Engineer: The target is the SarA/SarZ/Rot-like helix-turn-helix domain-containing protein, a Staphylococcus transcriptional regulator: MQSPMTQTSESIFYYELHRKQLLNQVKKHYDLKLNDLLFLKHLLACDSTCIPLYQVKRNLTFSLMEVHKSLTTLTDQRIIGKKRSNEDERKVFITLTEEQIEKIKQLLNEFEVLQQNVLQGMN

The starting design is an 84-residue minibinder: DEELREEWKEIKESAIRMLEEFERRAPSPAKRRAVRELKEEFLASVELDDPEEEFRGSDDPEEKLATFASFVEFLIDLLDDMLD

Predicted complex (target, then binder):
């Protein structure tokens, strides 16, 4: 059995060889980019339902444009929320309802299966 | 066309002036450094993706301008949160 998760130098080449297929499947199934899924995984790791905007930029290795694009896409699709503080409207937070958190977890679990199917078919 | 390019330049210049003002008013050296890094990242984004060249070849220059304005609004929100 071959595992794409082996810790050899071939791991990067293995994923890059099939990267386009994986990206196409993510777009087909979720209407999202892979960066959007990484963004969601980062949000869950914050373990909070209300996340300051700067905390996301500081802790993620995305460029300004990449953060903006993912935030816009995910908010437009209502996968996440965004609100301003009632006490200080300059402060912007990313918000996650319990329902949104569970849907994000399900989406990321489904992505794990999708990734396995794409990578297992490479032999 | 030329009106859209002029508006683009005005938004860009306004963003740069705002970044410089936030940098000047930063309440600590650490926050000033953070604003400076954000300013450098913004400038790199603008120079690498020259908006004037994209307007020349754009099928929808008004949408590109709106996207850029939205990006600048995001930058302002980020700055306000950073400098609370």
């Amino acid at each position: 059995m071959q595992s794409p998760m082996t810790q050899t130098s071939e791991s990067i080449f293995y994923y890059e060889l099939h990267r386009k297929q994986l990206l196409n499947q993510v777009k087909k199934h979720y209407d999202l980019k892979l960066n959007d899924l990484l963004f969601l995984k980062h949000l869950l790791a914050c373990d909070s339902t209300c996340i300051p905007l700067y905390q996301v930029k500081r802790n993620l290795t995305f460029s300004l444009m990449e953060v903006h694009k993912s935030l816009t896409t995910l908010t437009d699709q209502r996968i996440i929320g965004k609100k301003r503080s009632n006490e200080d409207e300059r402060k912007v937070f990313i918000t996650l309802t319990e329902e949104q958190i569970e849907k994000i977890k399900q989406l990321l679990n489904e992505f794990e299966v999708l990734q396995q199917n794409v990578l297992q078919g490479m032999n | 066309d030329e009106e859209l390019r002029e508006e683009w330049k005005e938004i860009k210049e306004s963003a740069i002036r705002m970044l410089e003002e936030f940098e000047r008013r930063a309440p600590s050296p650490a926050k000033r450094r953070a604003v400076r890094e954000l300013k450098e990242e913004f400038l790199a984004s603008v120079e690498l993706d020259d908006p004037e060249e994209e307007f020349r070849g754009s099928d929808d220059p008004e949408e590109k301008l709106a996207t850029f304005a939205s990006f600048v609004e995001f930058l302002i929100d980020l700055l306000d949160d950073m400098l609370d």

How does it sit?

Analyst: All structures and binding outcomes here are computed, not measured. The binder's fourth helix lays F71, F74 and L78 against a largely nonpolar target surface around L53, L64 and H68. Its second helix adds L38 and E41, and its acidic end meets target R84, R90 and K91. Mutations always name binder residues, and the parent is the best design so far.

Engineer: The first trial is L38I+L78Q. L38 rests on target L64, and L78 on target L53, Y54 and K57. Would binding be better or worse?

Analyst: Worse, by prediction, with no reliable placement on the target. A polar amide probably suits leucine's greasy site poorly, though isoleucine may contribute.

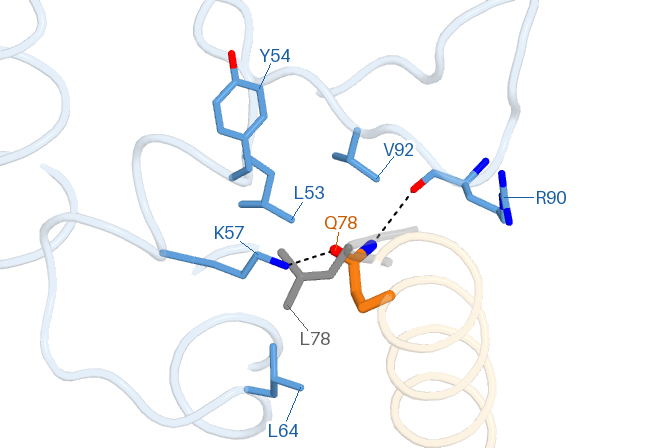
L78Q near target L53, Y54 and K57, with the old side chain gray, the new one orange and target residues blue. Here and below, any dashes link polar atoms that lie close in one sampled model; the discussion ignores those that don't recur across predictions.

Engineer: How does F71D+F74V+L78Q rank against the parent? Besides L78, it replaces F71, against target L64, M65 and H68, and F74, against target L53, L64, V67, H68 and L71.

Analyst: Far below it in predicted binding, with no settled pose. Adding charge, removing bulk and adding polarity together probably dismantle the hydrophobic face.

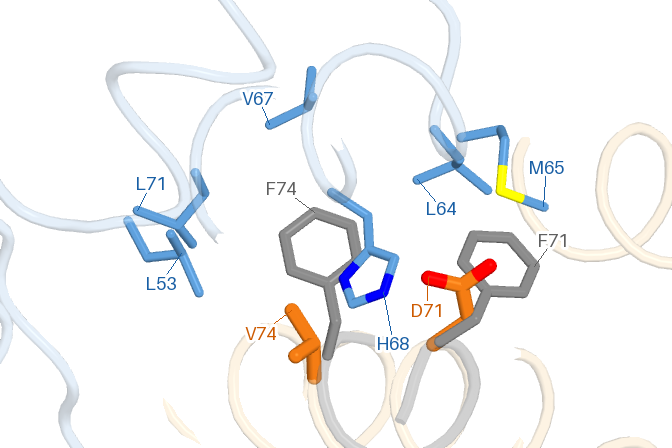
F71D+F74V overlaid on the parent's pose, near target L53, L64 and H68.

Engineer: Is L78W+D80W a downgrade? L78 lies against target L53, Y54 and K57, and D80 against target R90.

Analyst: Yes, a predicted downgrade, and its position is uncertain. Tryptophan may crowd leucine's site, while R90 loses an acidic neighbor.

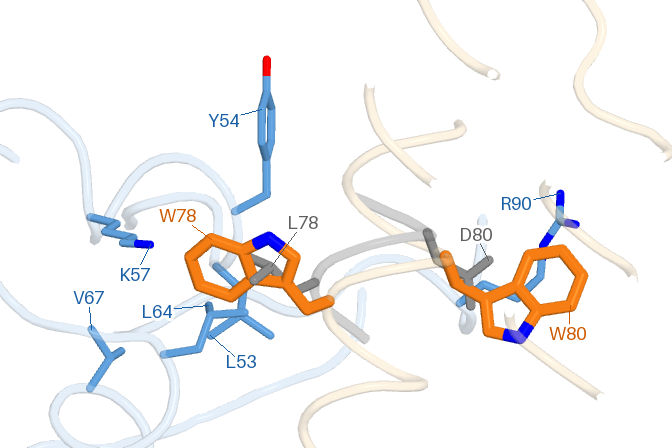
L78W+D80W near target Y54, K57 and R90.

Engineer: E41 forms a salt bridge with target K57, and both touches target L64 and hydrogen-bonds to its backbone. F74 sits in the nonpolar patch. Does E41P+F74M cost anything?

Analyst: Yes, much predicted binding is lost, along with a dependable pose. Proline cannot make those polar bonds and tends to disrupt helices, and methionine lacks the flat ring.

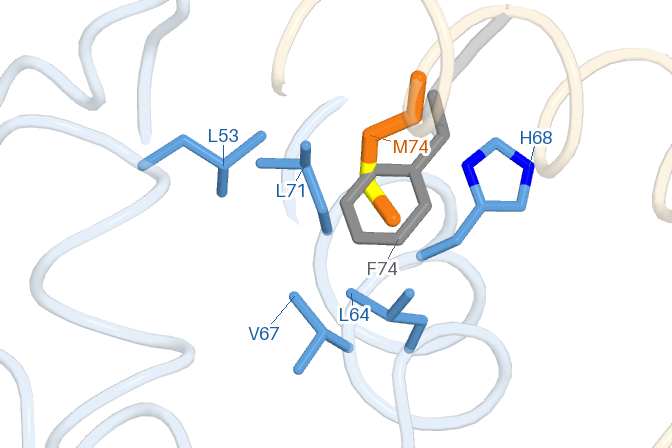
F74M among target L53, L64, V67, H68 and L71.

Engineer: F74L+D84E changes that same ring and the terminal aspartate, which pairs with target K91. What happens to the bound state?

Analyst: It is predicted to be strongly destabilised, with no clear arrangement. Glutamate keeps the charge, so I suspect leucine underfills the ring's space.

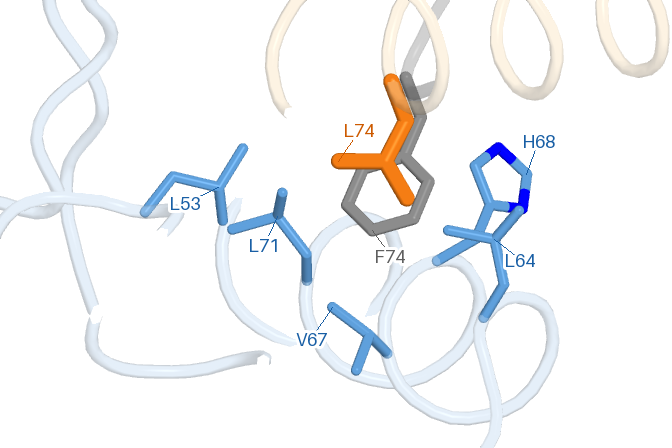
F74L among target L53, L64, V67, H68 and L71.

Engineer: E41I+L78D+D84E alters the partners of target K57, Y54 and K91. Better or worse?

Analyst: Much worse, the prediction says, and the docking is unresolved. Isoleucine cannot form a salt bridge, and aspartate brings charge to a greasy site. Either could matter.

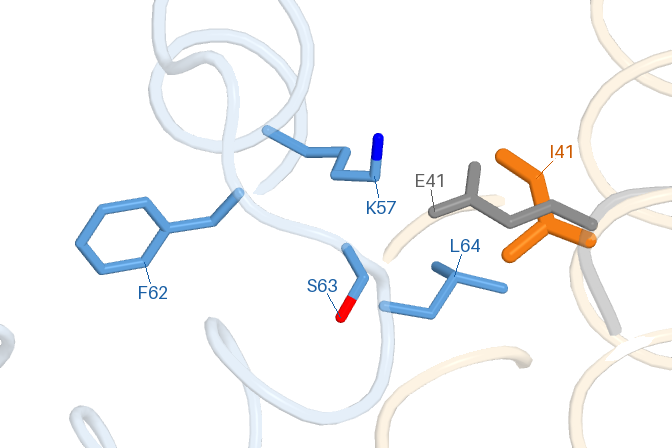
E41I overlaid on the parent's pose, near target K57 and L64.

Engineer: Where does E41Q+F71V rank? Both original residues touch target L64, and E41 also pairs with target K57.

Analyst: Far below the parent in modelled binding, without a trustworthy pose. Glutamine keeps the shape but drops the charge, and valine probably covers too little surface.

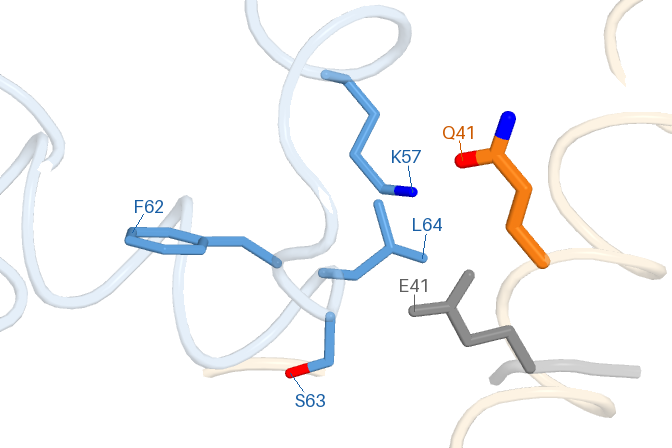
E41Q near target K57, F62, S63 and L64.

Engineer: D49, in a loop, and E73, on the fourth helix, have no consistent target contacts. Is D49N+E73Q a downgrade?

Analyst: No, a predicted upgrade, and it becomes the parent. N49 grazes target M65, and Q73 brushes target R84. Such faint contacts explain little, though trimming an acidic binder's charge might help.

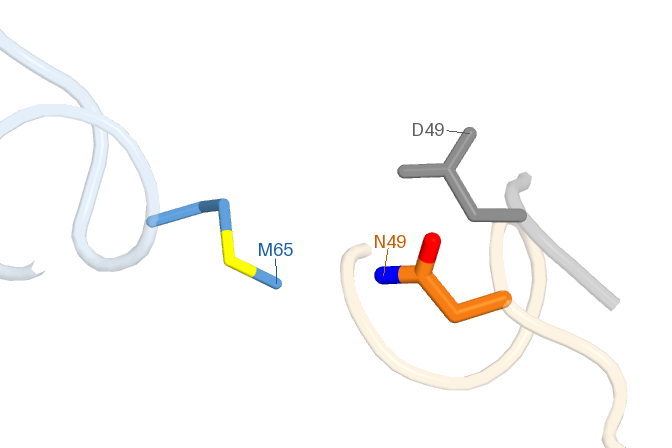
D49N beside target M65.

Engineer: Does F71T+L78W cost anything? F71 covers target L64, M65 and H68, and L78 meets target L53, Y54 and K57.

Analyst: Yes, predicted binding falls sharply, and no pose is convincing. Threonine may be too small and polar for one site, and tryptophan too bulky for the other.

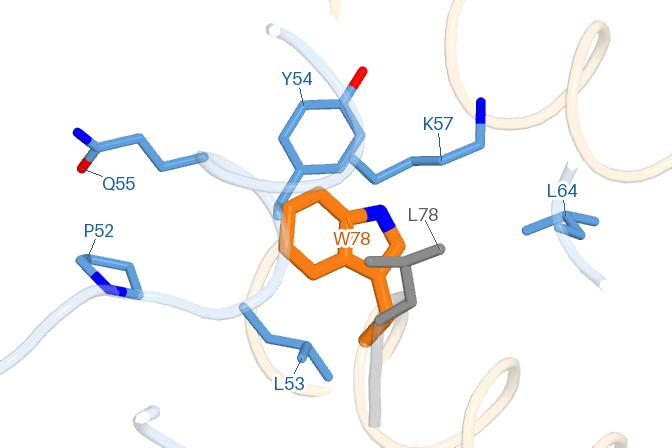
L78W overlaid on the parent's pose, near target L53, Y54 and K57.

Engineer: E41 pairs with target K57. In this parent, D84 pairs with target R90 and K91 but lies near the like-charged target D88. How does E41Y+D84L affect the bound state?

Analyst: It is greatly destabilised in the prediction, and its geometry is unclear. Losing both residues' salt bridges plausibly outweighs any relief from repulsion.

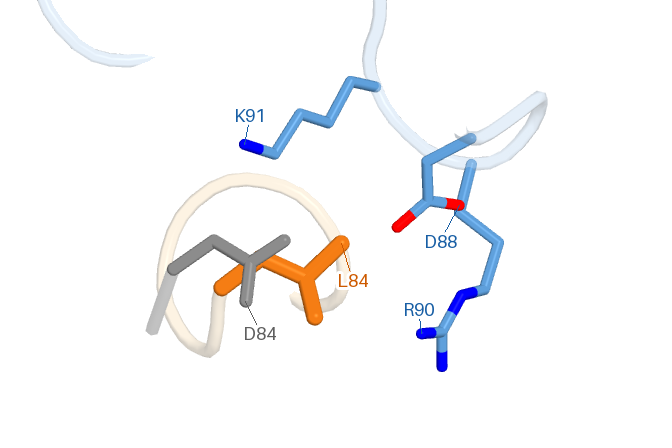
D84L near target D88, R90 and K91.

Engineer: F74Y+L75S changes the ring in the nonpolar patch and a leucine that only skims target L64. Better or worse?

Analyst: Predicted to be far worse, with no firm placement. Tyrosine's hydroxyl may be hard to bury there, or serine may weaken the binder's own packing.

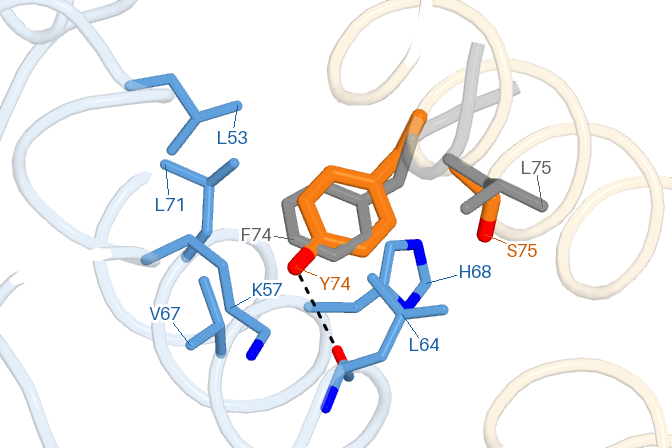
F74Y+L75S near target L53, L64, V67 and L71.

Engineer: How does F71M+Q73L rank? F71 rests on target L64, M65 and H68, while Q73 just reaches target R84.

Analyst: Far below the parent, as computed, and the pose is doubtful. Flexible methionine may not reproduce the ring's packing, although leucine beside arginine could also hurt.

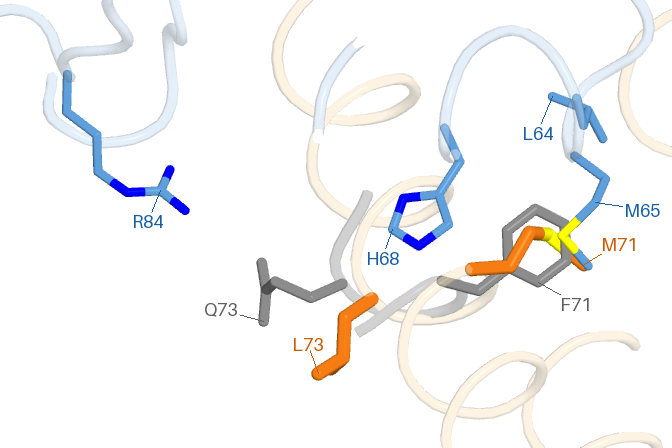
F71M+Q73L near target L64, M65, H68 and R84.

Engineer: N49 lightly touches target M65, and in this parent S70 hydrogen-bonds to target H68. Is N49D+S70T a downgrade?

Analyst: Yes, a predicted downgrade. T70 keeps the hydrogen bond, while D49 loses the light contact. The restored charge or threonine's extra methyl may be responsible, but the contacts don't settle it.

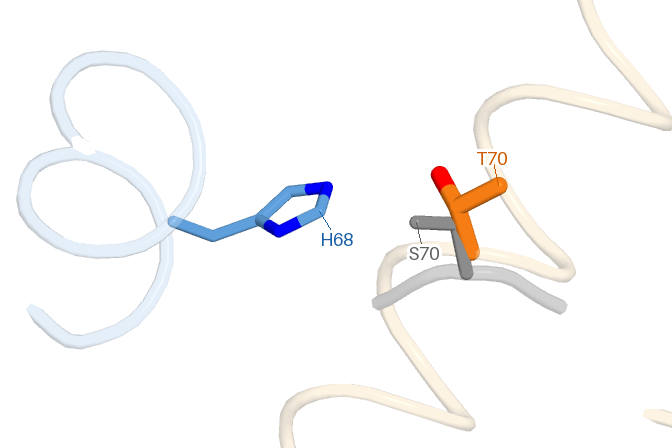
S70T beside target H68.

Engineer: Does E41F+F42Y+L78N cost anything? E41 and L78 both meet target K57, and F42 only grazes target L64.

Analyst: Yes, a large predicted loss, leaving no credible pose. Giving up both a salt bridge and leucine's packing is the likely reason; tyrosine's part is unknown.

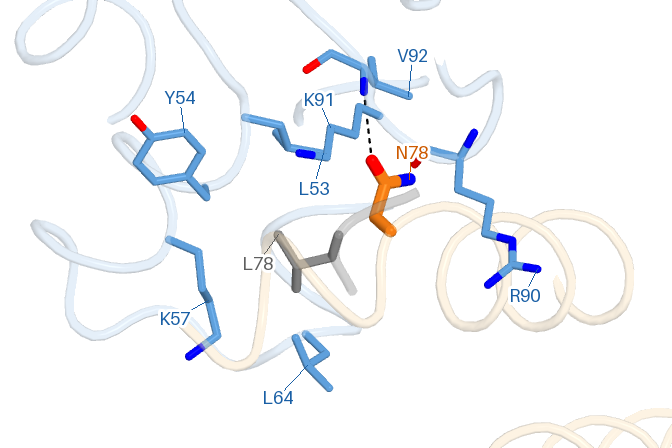
L78N near target L53, Y54 and K57.

Engineer: L19, on the first helix, makes no lasting target contact, and M82 leans on target Y54. What does L19V+M82I do to the bound state?

Analyst: It is predicted to be stabilised, so both mutations carry forward. I82 still meets Y54, V19 stays clear, and binder L38 loses contact with target L64. Stiffer isoleucine might sit better on the ring, but the contacts show no evident cause.

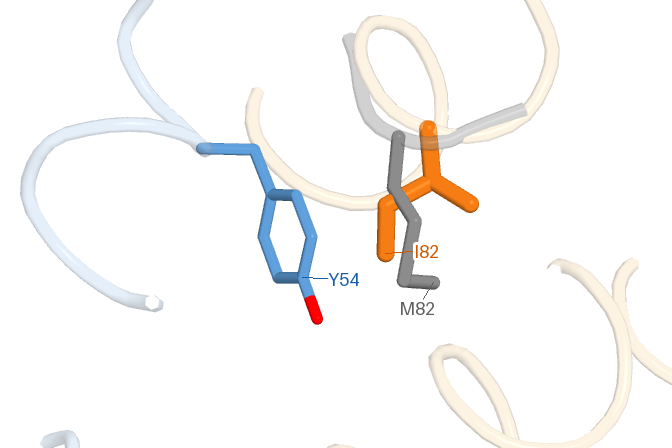
M82I beside target Y54.

Engineer: L48 has no regular target contact. D81 touches target Y54 and hydrogen-bonds to its backbone, and D84 pairs with target K91 near target D88. Better or worse after L48A+D81E+D84Q?

Analyst: Better, by prediction, so all three stay. E81 keeps the Y54 contacts, reaches target P52 and adds a hydrogen bond to target L53's backbone. Q84 still touches K91, shedding both the salt bridge and the repulsion from D88. A48 stays off the interface. Glutamate's longer reach plausibly helps, though no mutation is isolated.

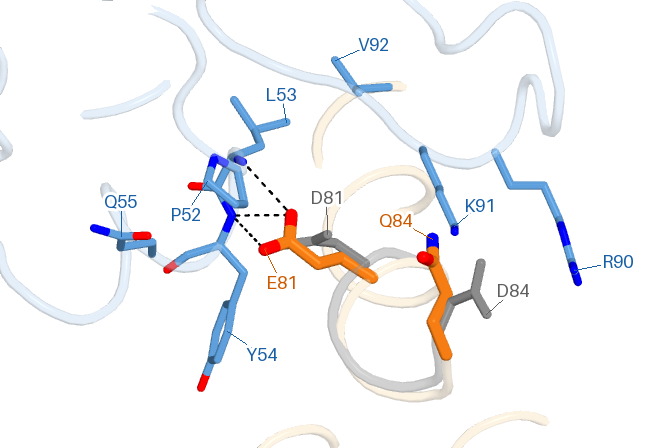
D81E+D84Q near target P52, L53, Y54 and K91.

Engineer: Which design is best overall?

Analyst: That one, carrying L19V+L48A+D49N+E73Q+D81E+M82I+D84Q. It has a confidently modelled interface and far better predicted binding than the start: DEELREEWKEIKESAIRMVEEFERRAPSPAKRRAVRELKEEFLASVEANDPEEEFRGSDDPEEKLATFASFVQFLIDLLDEILQ

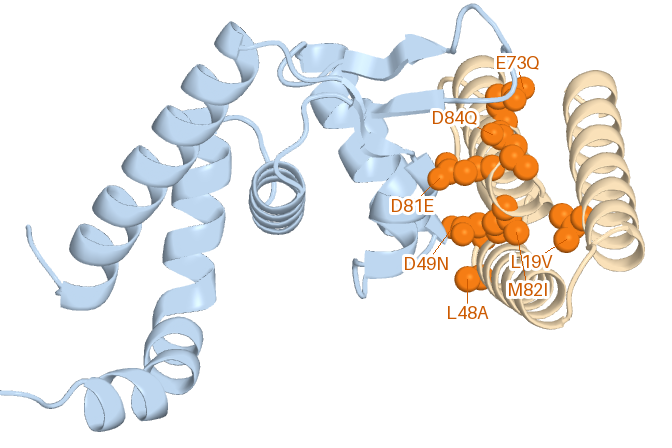
The final complex, with the target pale blue, the binder pale orange and side chains that differ from the start as orange spheres.

Engineer: What does this target want from a binder?

Analyst: The predictions favor phenylalanine at binder positions 71 and 74 and leucine at 78, covering the target surface around L53, L64 and H68, plus glutamate at 41 for target K57 and the L64 backbone. Every variant altering any of these four fared worse, though always with other mutations alongside.

Around that core, the best model has binder S70 bonding to target H68, D77 pairing with target R84, and D80 against target R90. The gains came at the edges, with neutral amides at 49, 73 and 84, isoleucine at 82 against target Y54, and a glutamate at 81 that reaches the target backbone. The predictions argue against shrinking, enlarging or adding polarity to the hydrophobic trio, and against removing the charge at 41.